The target is an HTH-type transcriptional repressor from Shouchella.

Target sequence: MTAVKDTSIGLYLKSLRKEKGLTIKQAAEIADVSGAHISRLETGARVHPKLDTLTKLSNTYEVELEEVLKSCGYM

Starting minibinder: SLARARRELRRVAGELSRKAVENLSDMITAALAGSLDEENFAGYVGETRRLVRRSSRRARRLFRRLIRAIRRQMAAQ

This is the structural model for those sequences.
Amino acid sequence: MTAVKDTSIGLYLKSLRKEKGLTIKQAAEIADVSGAHISRLETGARVHPKLDTLTKLSNTYEVELEEVLKSCGYM
Amino acid sequence: SLARARRELRRVAGELSRKAVENLSDMITAALAGSLDEENFAGYVGETRRLVRRSSRRARRLFRRLIRAIRRQMAAQ
Repeated sequence: MTAVKDTSIGLYLKSLRKEKGLTIKQAAEIADVSGAHISRLETGARVHPKLDTLTKLSNTYEVELEEVLKSCGYM
Repeated sequence: SLARARRELRRVAGELSRKAVENLSDMITAALAGSLDEENFAGYVGETRRLVRRSSRRARRLFRRLIRAIRRQMAAQ
């Protein structure tokens, strides 16, 4: 099961979104990213999100960018 | 079956935008891994349906068949 570490970033991002009570469509609209990209991150298909994307999501989910970066393994 | 759907996607990939192929391929992979839920499915489908709308009739038909196969896989979880 090589995906456990990879899906942990996706599960973390999903938990942030659900904590804010946002659907993927709502999060996509607020963050100015595609719903497919959010889904790709949450399902683990992309395990290294770009910094720009993480910045947008951190603002949308109202979590400090540094905390998000630490949780995604950038720091 | 979803394996057949993946093979079909490869054969007609030239009739779809690169992003549509990427989305469908990633959906299939996530469905097989058991990581595709309804919210994530909707996120993929929203963009992908838009990308496929003006594609060939064969590509649109493949899209609908893939979506049905993916939904069947999700329901079996």

All structures and binding changes described here are predicted by a computational model, not measured.

## Variant 1: E39M and E47A

With E39M and E47A, both in its third helix, the design is expected to be a much weaker binder. In the starting design, which is the first baseline, E39 forms salt bridges with target R17 and K18 and rests against target I24, while E47 touches target A36. The mutations remove both negative charges, and no reliable complex emerges. Losing the salt bridges is a plausible cause, although neither mutation is tested alone.

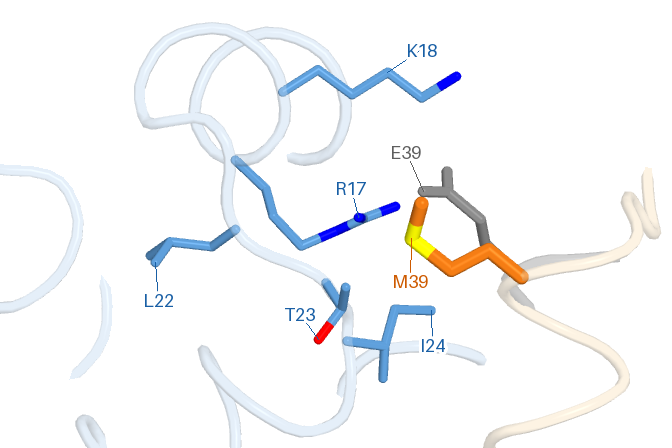
E39M laid onto the baseline pose near target R17, K18 and I24, with the old side chain gray, the new one orange and target residues blue. Each close-up shows one of several predicted models, with close polar atoms joined by dashes; the description keeps to bonds found in a majority of the models.

## Variant 2: N40T

The predicted effect of N40T, in helix 3, is strongly negative. Binder N40 hydrogen-bonds to target K14 and E42 and lies against target S39 and T43. Threonine is branched and lacks the amide, so it probably cannot reach the same polar partners. In this sequence, the change leaves the binder's placement uncertain.

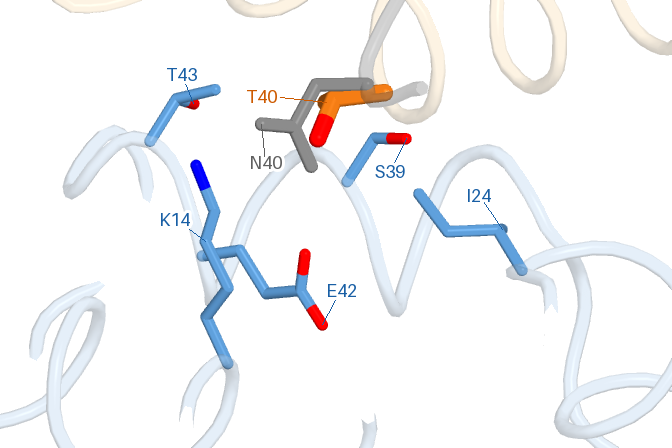
N40T overlaid on the baseline pose, among target K14, S39, E42 and T43.

## Variant 3: E22Q, D37F and E47W

Combining E22Q, D37F and E47W is expected to give a far weaker binder. In the baseline, E22 of helix 2 touches target R40, loop residue D37 forms a salt bridge with target K14, and E47 meets target A36. The variant gives up three acids, adds two bulky aromatic groups and cannot be placed with confidence. Lost charge, crowding or both could be responsible.

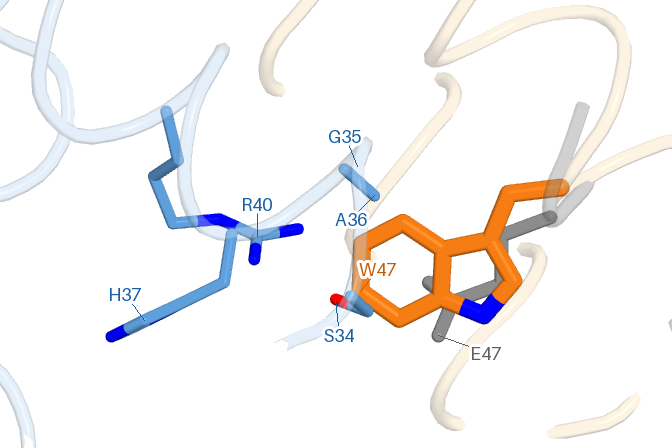
E47W superimposed on the baseline pose beside target S34, G35 and A36.

## Variant 4: E39R

On its own, E39R has a large negative predicted effect. It replaces the acid that pairs with target R17 and K18 with a long, positively charged side chain, and the model finds no convincing complex. The likely reason is that attraction to this basic patch turns into repulsion.

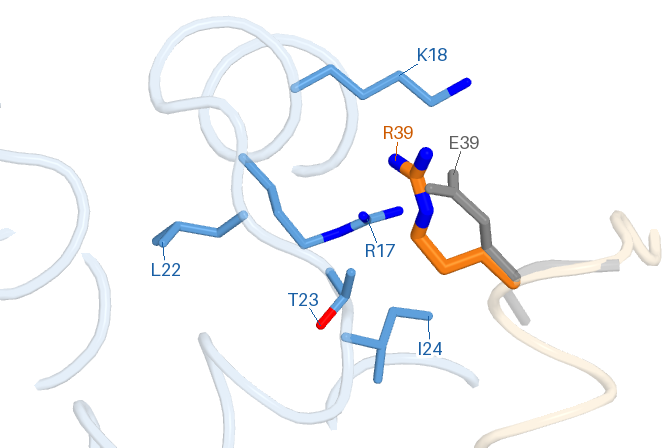
E39R laid onto the baseline pose next to target R17 and K18.

## Variant 5: E47D

The E47D variant is expected to be a stronger binder, and it becomes the baseline. Glutamate only rests against target A36. Aspartate keeps that contact and adds hydrogen bonds to target S34 and to the backbone of target G35 and A36. The charge is the same, so the gain probably comes from geometry: a side chain shorter by one methylene group holds its carboxylate where these donors can reach it.

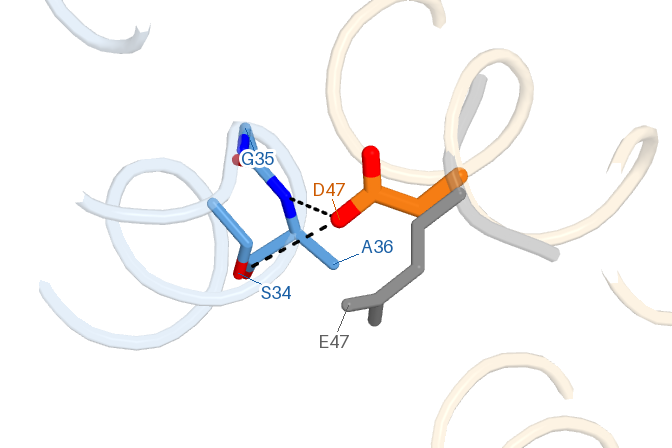
E47D with target S34, G35 and A36.

## Variant 6: A30E and Y44F

Together, A30E in helix 2 and Y44F in helix 3 have a strongly negative predicted effect. Phenylalanine preserves the ring's contacts with target A36, S39 and R40, but lacks the hydroxyl that bonds to target T43. Binder E30 still touches T43 and also reaches target A45. Elsewhere, binder S35 loses its hydrogen bond to the target T43 backbone, and binder E22 and N40 lose their packing against target R40 and S39, respectively. Disturbed bonding around T43 may explain the result, but the two mutations cannot be separated.

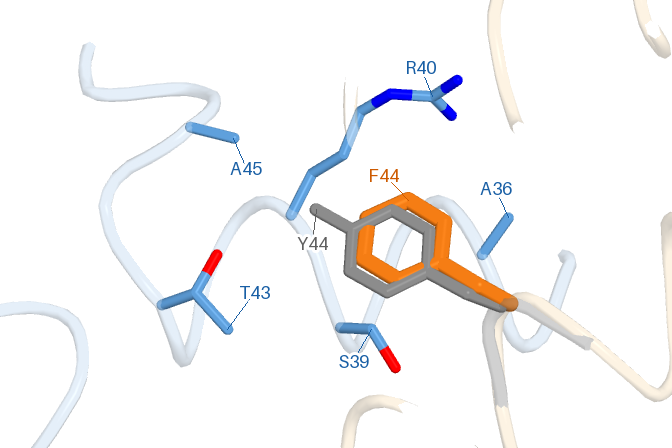
Y44F among target A36, S39, R40 and T43.

## Variant 7: Y44W

Y44W is expected to make a much weaker binder. Tyrosine fits against target A36, S39 and R40 while hydrogen-bonding to target T43, whereas tryptophan yields no dependable arrangement. Its larger ring system has no hydroxyl, which suggests that this site needs a particular shape and polar group as well as an aromatic surface.

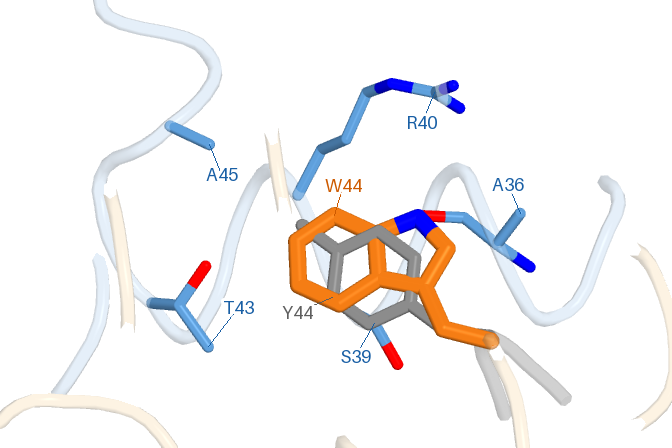
Y44W beside target A36, S39, R40 and T43.

## Variant 8: G43S

For G43S, in helix 3, the predicted effect is sharply negative. Binder G43 comes close enough to target A36 for their backbones to hydrogen-bond. With serine, the complex is no longer modelled reliably. Glycine has no side chain, and so tight an approach may leave no room for even a small one.

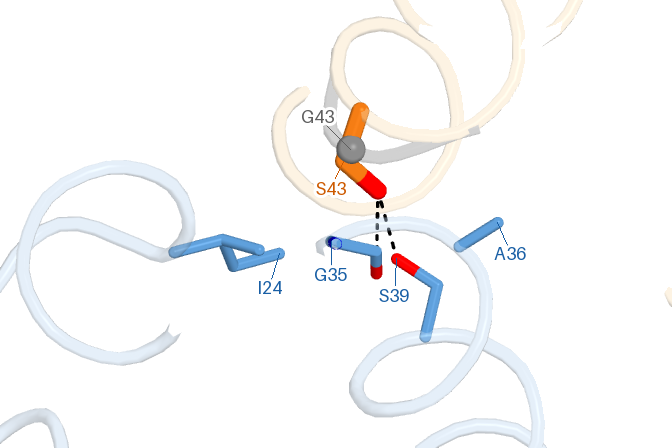
G43S near target G35, A36 and S39.

## Variant 9: A30K, E39Q and D47H

A variant carrying A30K, E39Q and D47H is expected to be a far weaker binder. Lysine adds bulk and charge where alanine meets target T43. Glutamine cannot form salt bridges with target R17 and K18, and histidine replaces the carboxylate that bonds to target S34, G35 and A36. Any of these could hurt, and the predicted structure is too uncertain to tell which.

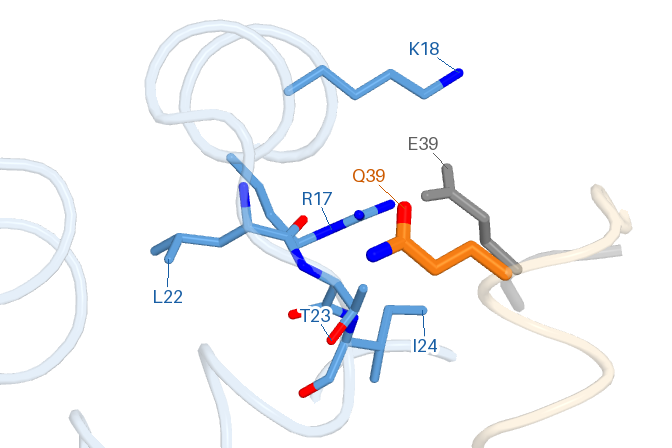
E39Q overlaid on the baseline pose near target R17 and K18.

## Variant 10: E22M, E39N and Y44M

The joint predicted effect of E22M, E39N and Y44M is strongly negative. The binder loses one acid beside target R40 and another facing target R17 and K18. It also trades the tyrosine that bonds to target T43 for a flexible, nonpolar chain. No clear binding mode remains, and the loss cannot be assigned to a single mutation.

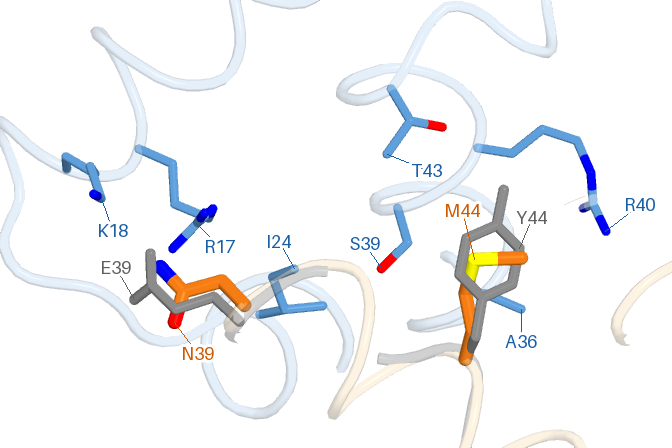
Y44M and E39N laid onto the baseline pose, with target R17, K18, R40 and T43.

## Variant 11: E39D and I70V

E39D with I70V has a positive predicted effect, and both mutations enter the baseline. D39 lies against target R17 and keeps that salt bridge, although the one to target K18 is absent from this structure. Binder position 70, in helix 4, makes no lasting target contact before or after. Binder K19 now sits near the like-charged target R40, and binder N40 loses its packing against target S39. These contacts do not readily explain the gain, but they show that a shorter acid can serve at position 39.

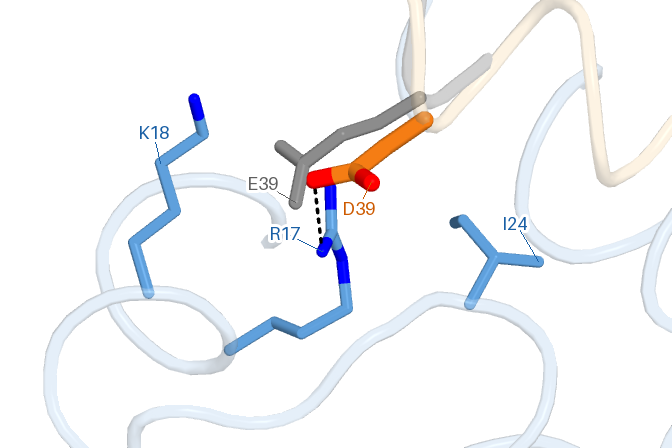
E39D with target R17, K18 and I24.

## Variant 12: A5L, S35N and N40T

Adding A5L, S35N and N40T is expected to produce a stronger binder, so all three are carried forward. Binder position 5, in helix 1, has no steady contact with the target. In the binder's loop, N35 only grazes target T43, where serine bonds to the backbone. T40 gives up the hydrogen bonds to target K14 and E42, but nestles against target I24, S39 and T43 and keeps a backbone hydrogen bond to S39. Nearby, binder D39 gains contact with I24, and binder Y44 gains a backbone hydrogen bond to S39 while leaving target A36. Binder K19 is no longer close to target R40.

N40T alone is strongly unfavorable in variant 2. Either its effect depends on the surrounding sequence, which now differs at several positions, or the accompanying mutations outweigh its cost.

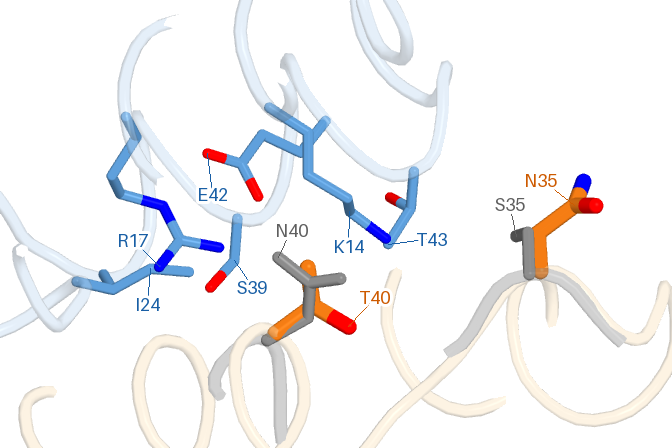
N40T and S35N among target K14, I24, S39, E42 and T43.

## Variant 13: D26K

The predicted effect of D26K, in helix 2, is large and negative. D26 forms a salt bridge with target R40 and touches target A45. Lysine puts a positive charge opposite that arginine, and repulsion probably explains why the binder no longer finds a well-defined position.

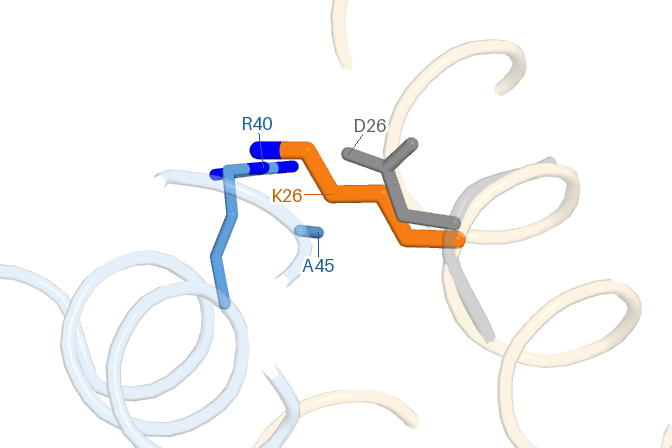
D26K superimposed on the baseline pose beside target R40 and A45.

## Variant 14: E22A, N23Q and D39R

A much weaker binder is expected from E22A, N23Q and D39R. In the baseline, E22 leans on target R40 and N23 hydrogen-bonds to it, while D39 now pairs with both target R17 and K18. The variant gives no trustworthy complex. Arginine at position 39 is a likely contributor, given variant 4, though the two helix 2 mutations may add to the loss.

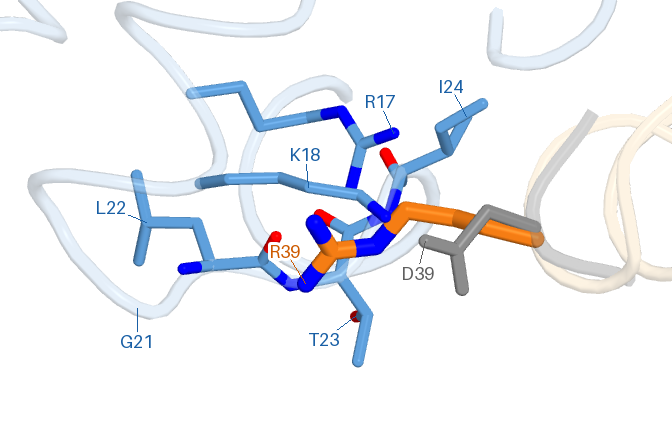
D39R overlaid on the baseline pose near target R17, K18 and I24.

## Variant 15: D37T

The loop mutation D37T has a strongly negative predicted effect. Aspartate forms a salt bridge with target K14, which the neutral threonine scarcely reaches. Binder D39 also loses its salt bridge to target K18. D37 therefore appears both to supply an ion pair and to help position a neighboring one.

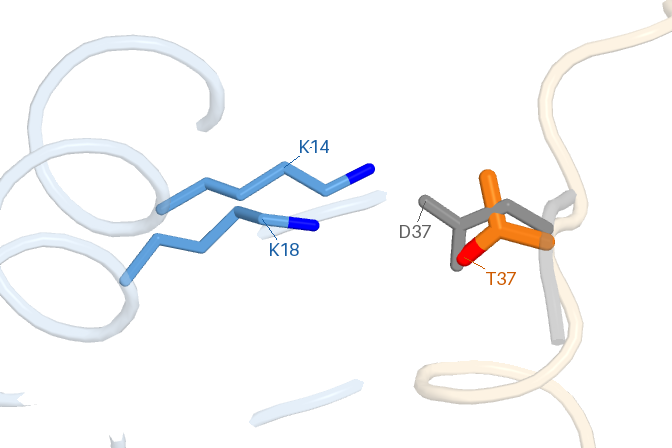
D37T with target K14 and K18.

## Variant 16: D26N, D37E and G43S

With D26N, D37E and G43S, the design is expected to be a far weaker binder. D26N neutralizes a partner of target R40, D37E lengthens the acid facing target K14, and G43S adds a side chain at the close approach to target A36. The resulting complex is uncertain. Because G43S alone is very damaging in variant 8, this result says little about the other two mutations.

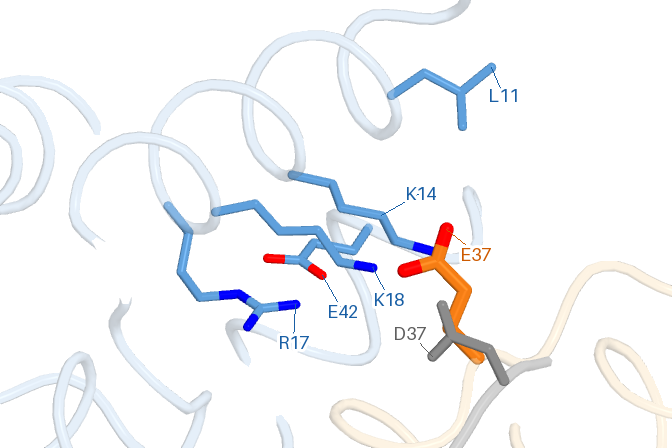
D37E laid onto the baseline pose near target K14, R17 and K18.

## The final design

The best design is variant 12, which carries A5L, S35N, E39D, N40T, E47D and I70V. Its interface is predicted with confidence, and it is expected to be a much stronger binder than the starting design.

Final sequence: SLARLRRELRRVAGELSRKAVENLSDMITAALAGNLDEDTFAGYVGDTRRLVRRSSRRARRLFRRLIRAVRRQMAAQ

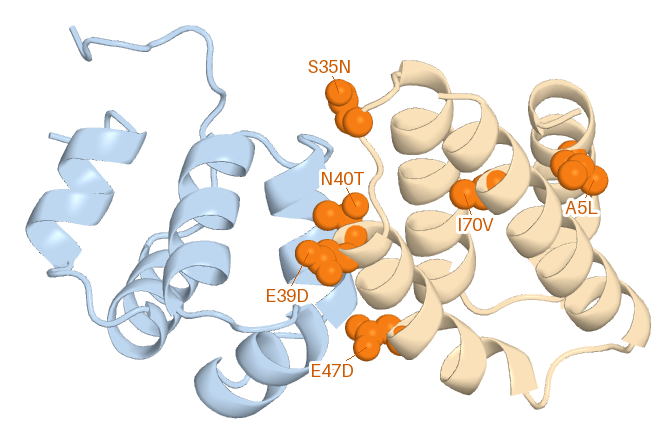
The final complex, with the target pale blue, the binder pale orange and side chains that differ from the start as orange spheres.

## What the target wants

The predictions favor acids opposite the target's basic residues: binder D26 for target R40, D37 for target K14, and D39 for target R17 and K18. At binder position 47 they prefer aspartate to glutamate, apparently because it hydrogen-bonds to the target's S34–A36 segment.

In helix 3, they favor glycine at position 43 for a close backbone approach and tyrosine at 44 for both packing and a hydrogen bond to target T43. Position 40 depends on context: asparagine suits the starting sequence, while threonine fits against target I24 in the final one. Binder E22, N23 and A30 complete the interface, but none is tested alone.

The changes to avoid, according to the predictions, are a positive charge at binder position 26 or 39, loss of the acid at 37, a side chain at 43, and replacement of the tyrosine at 44.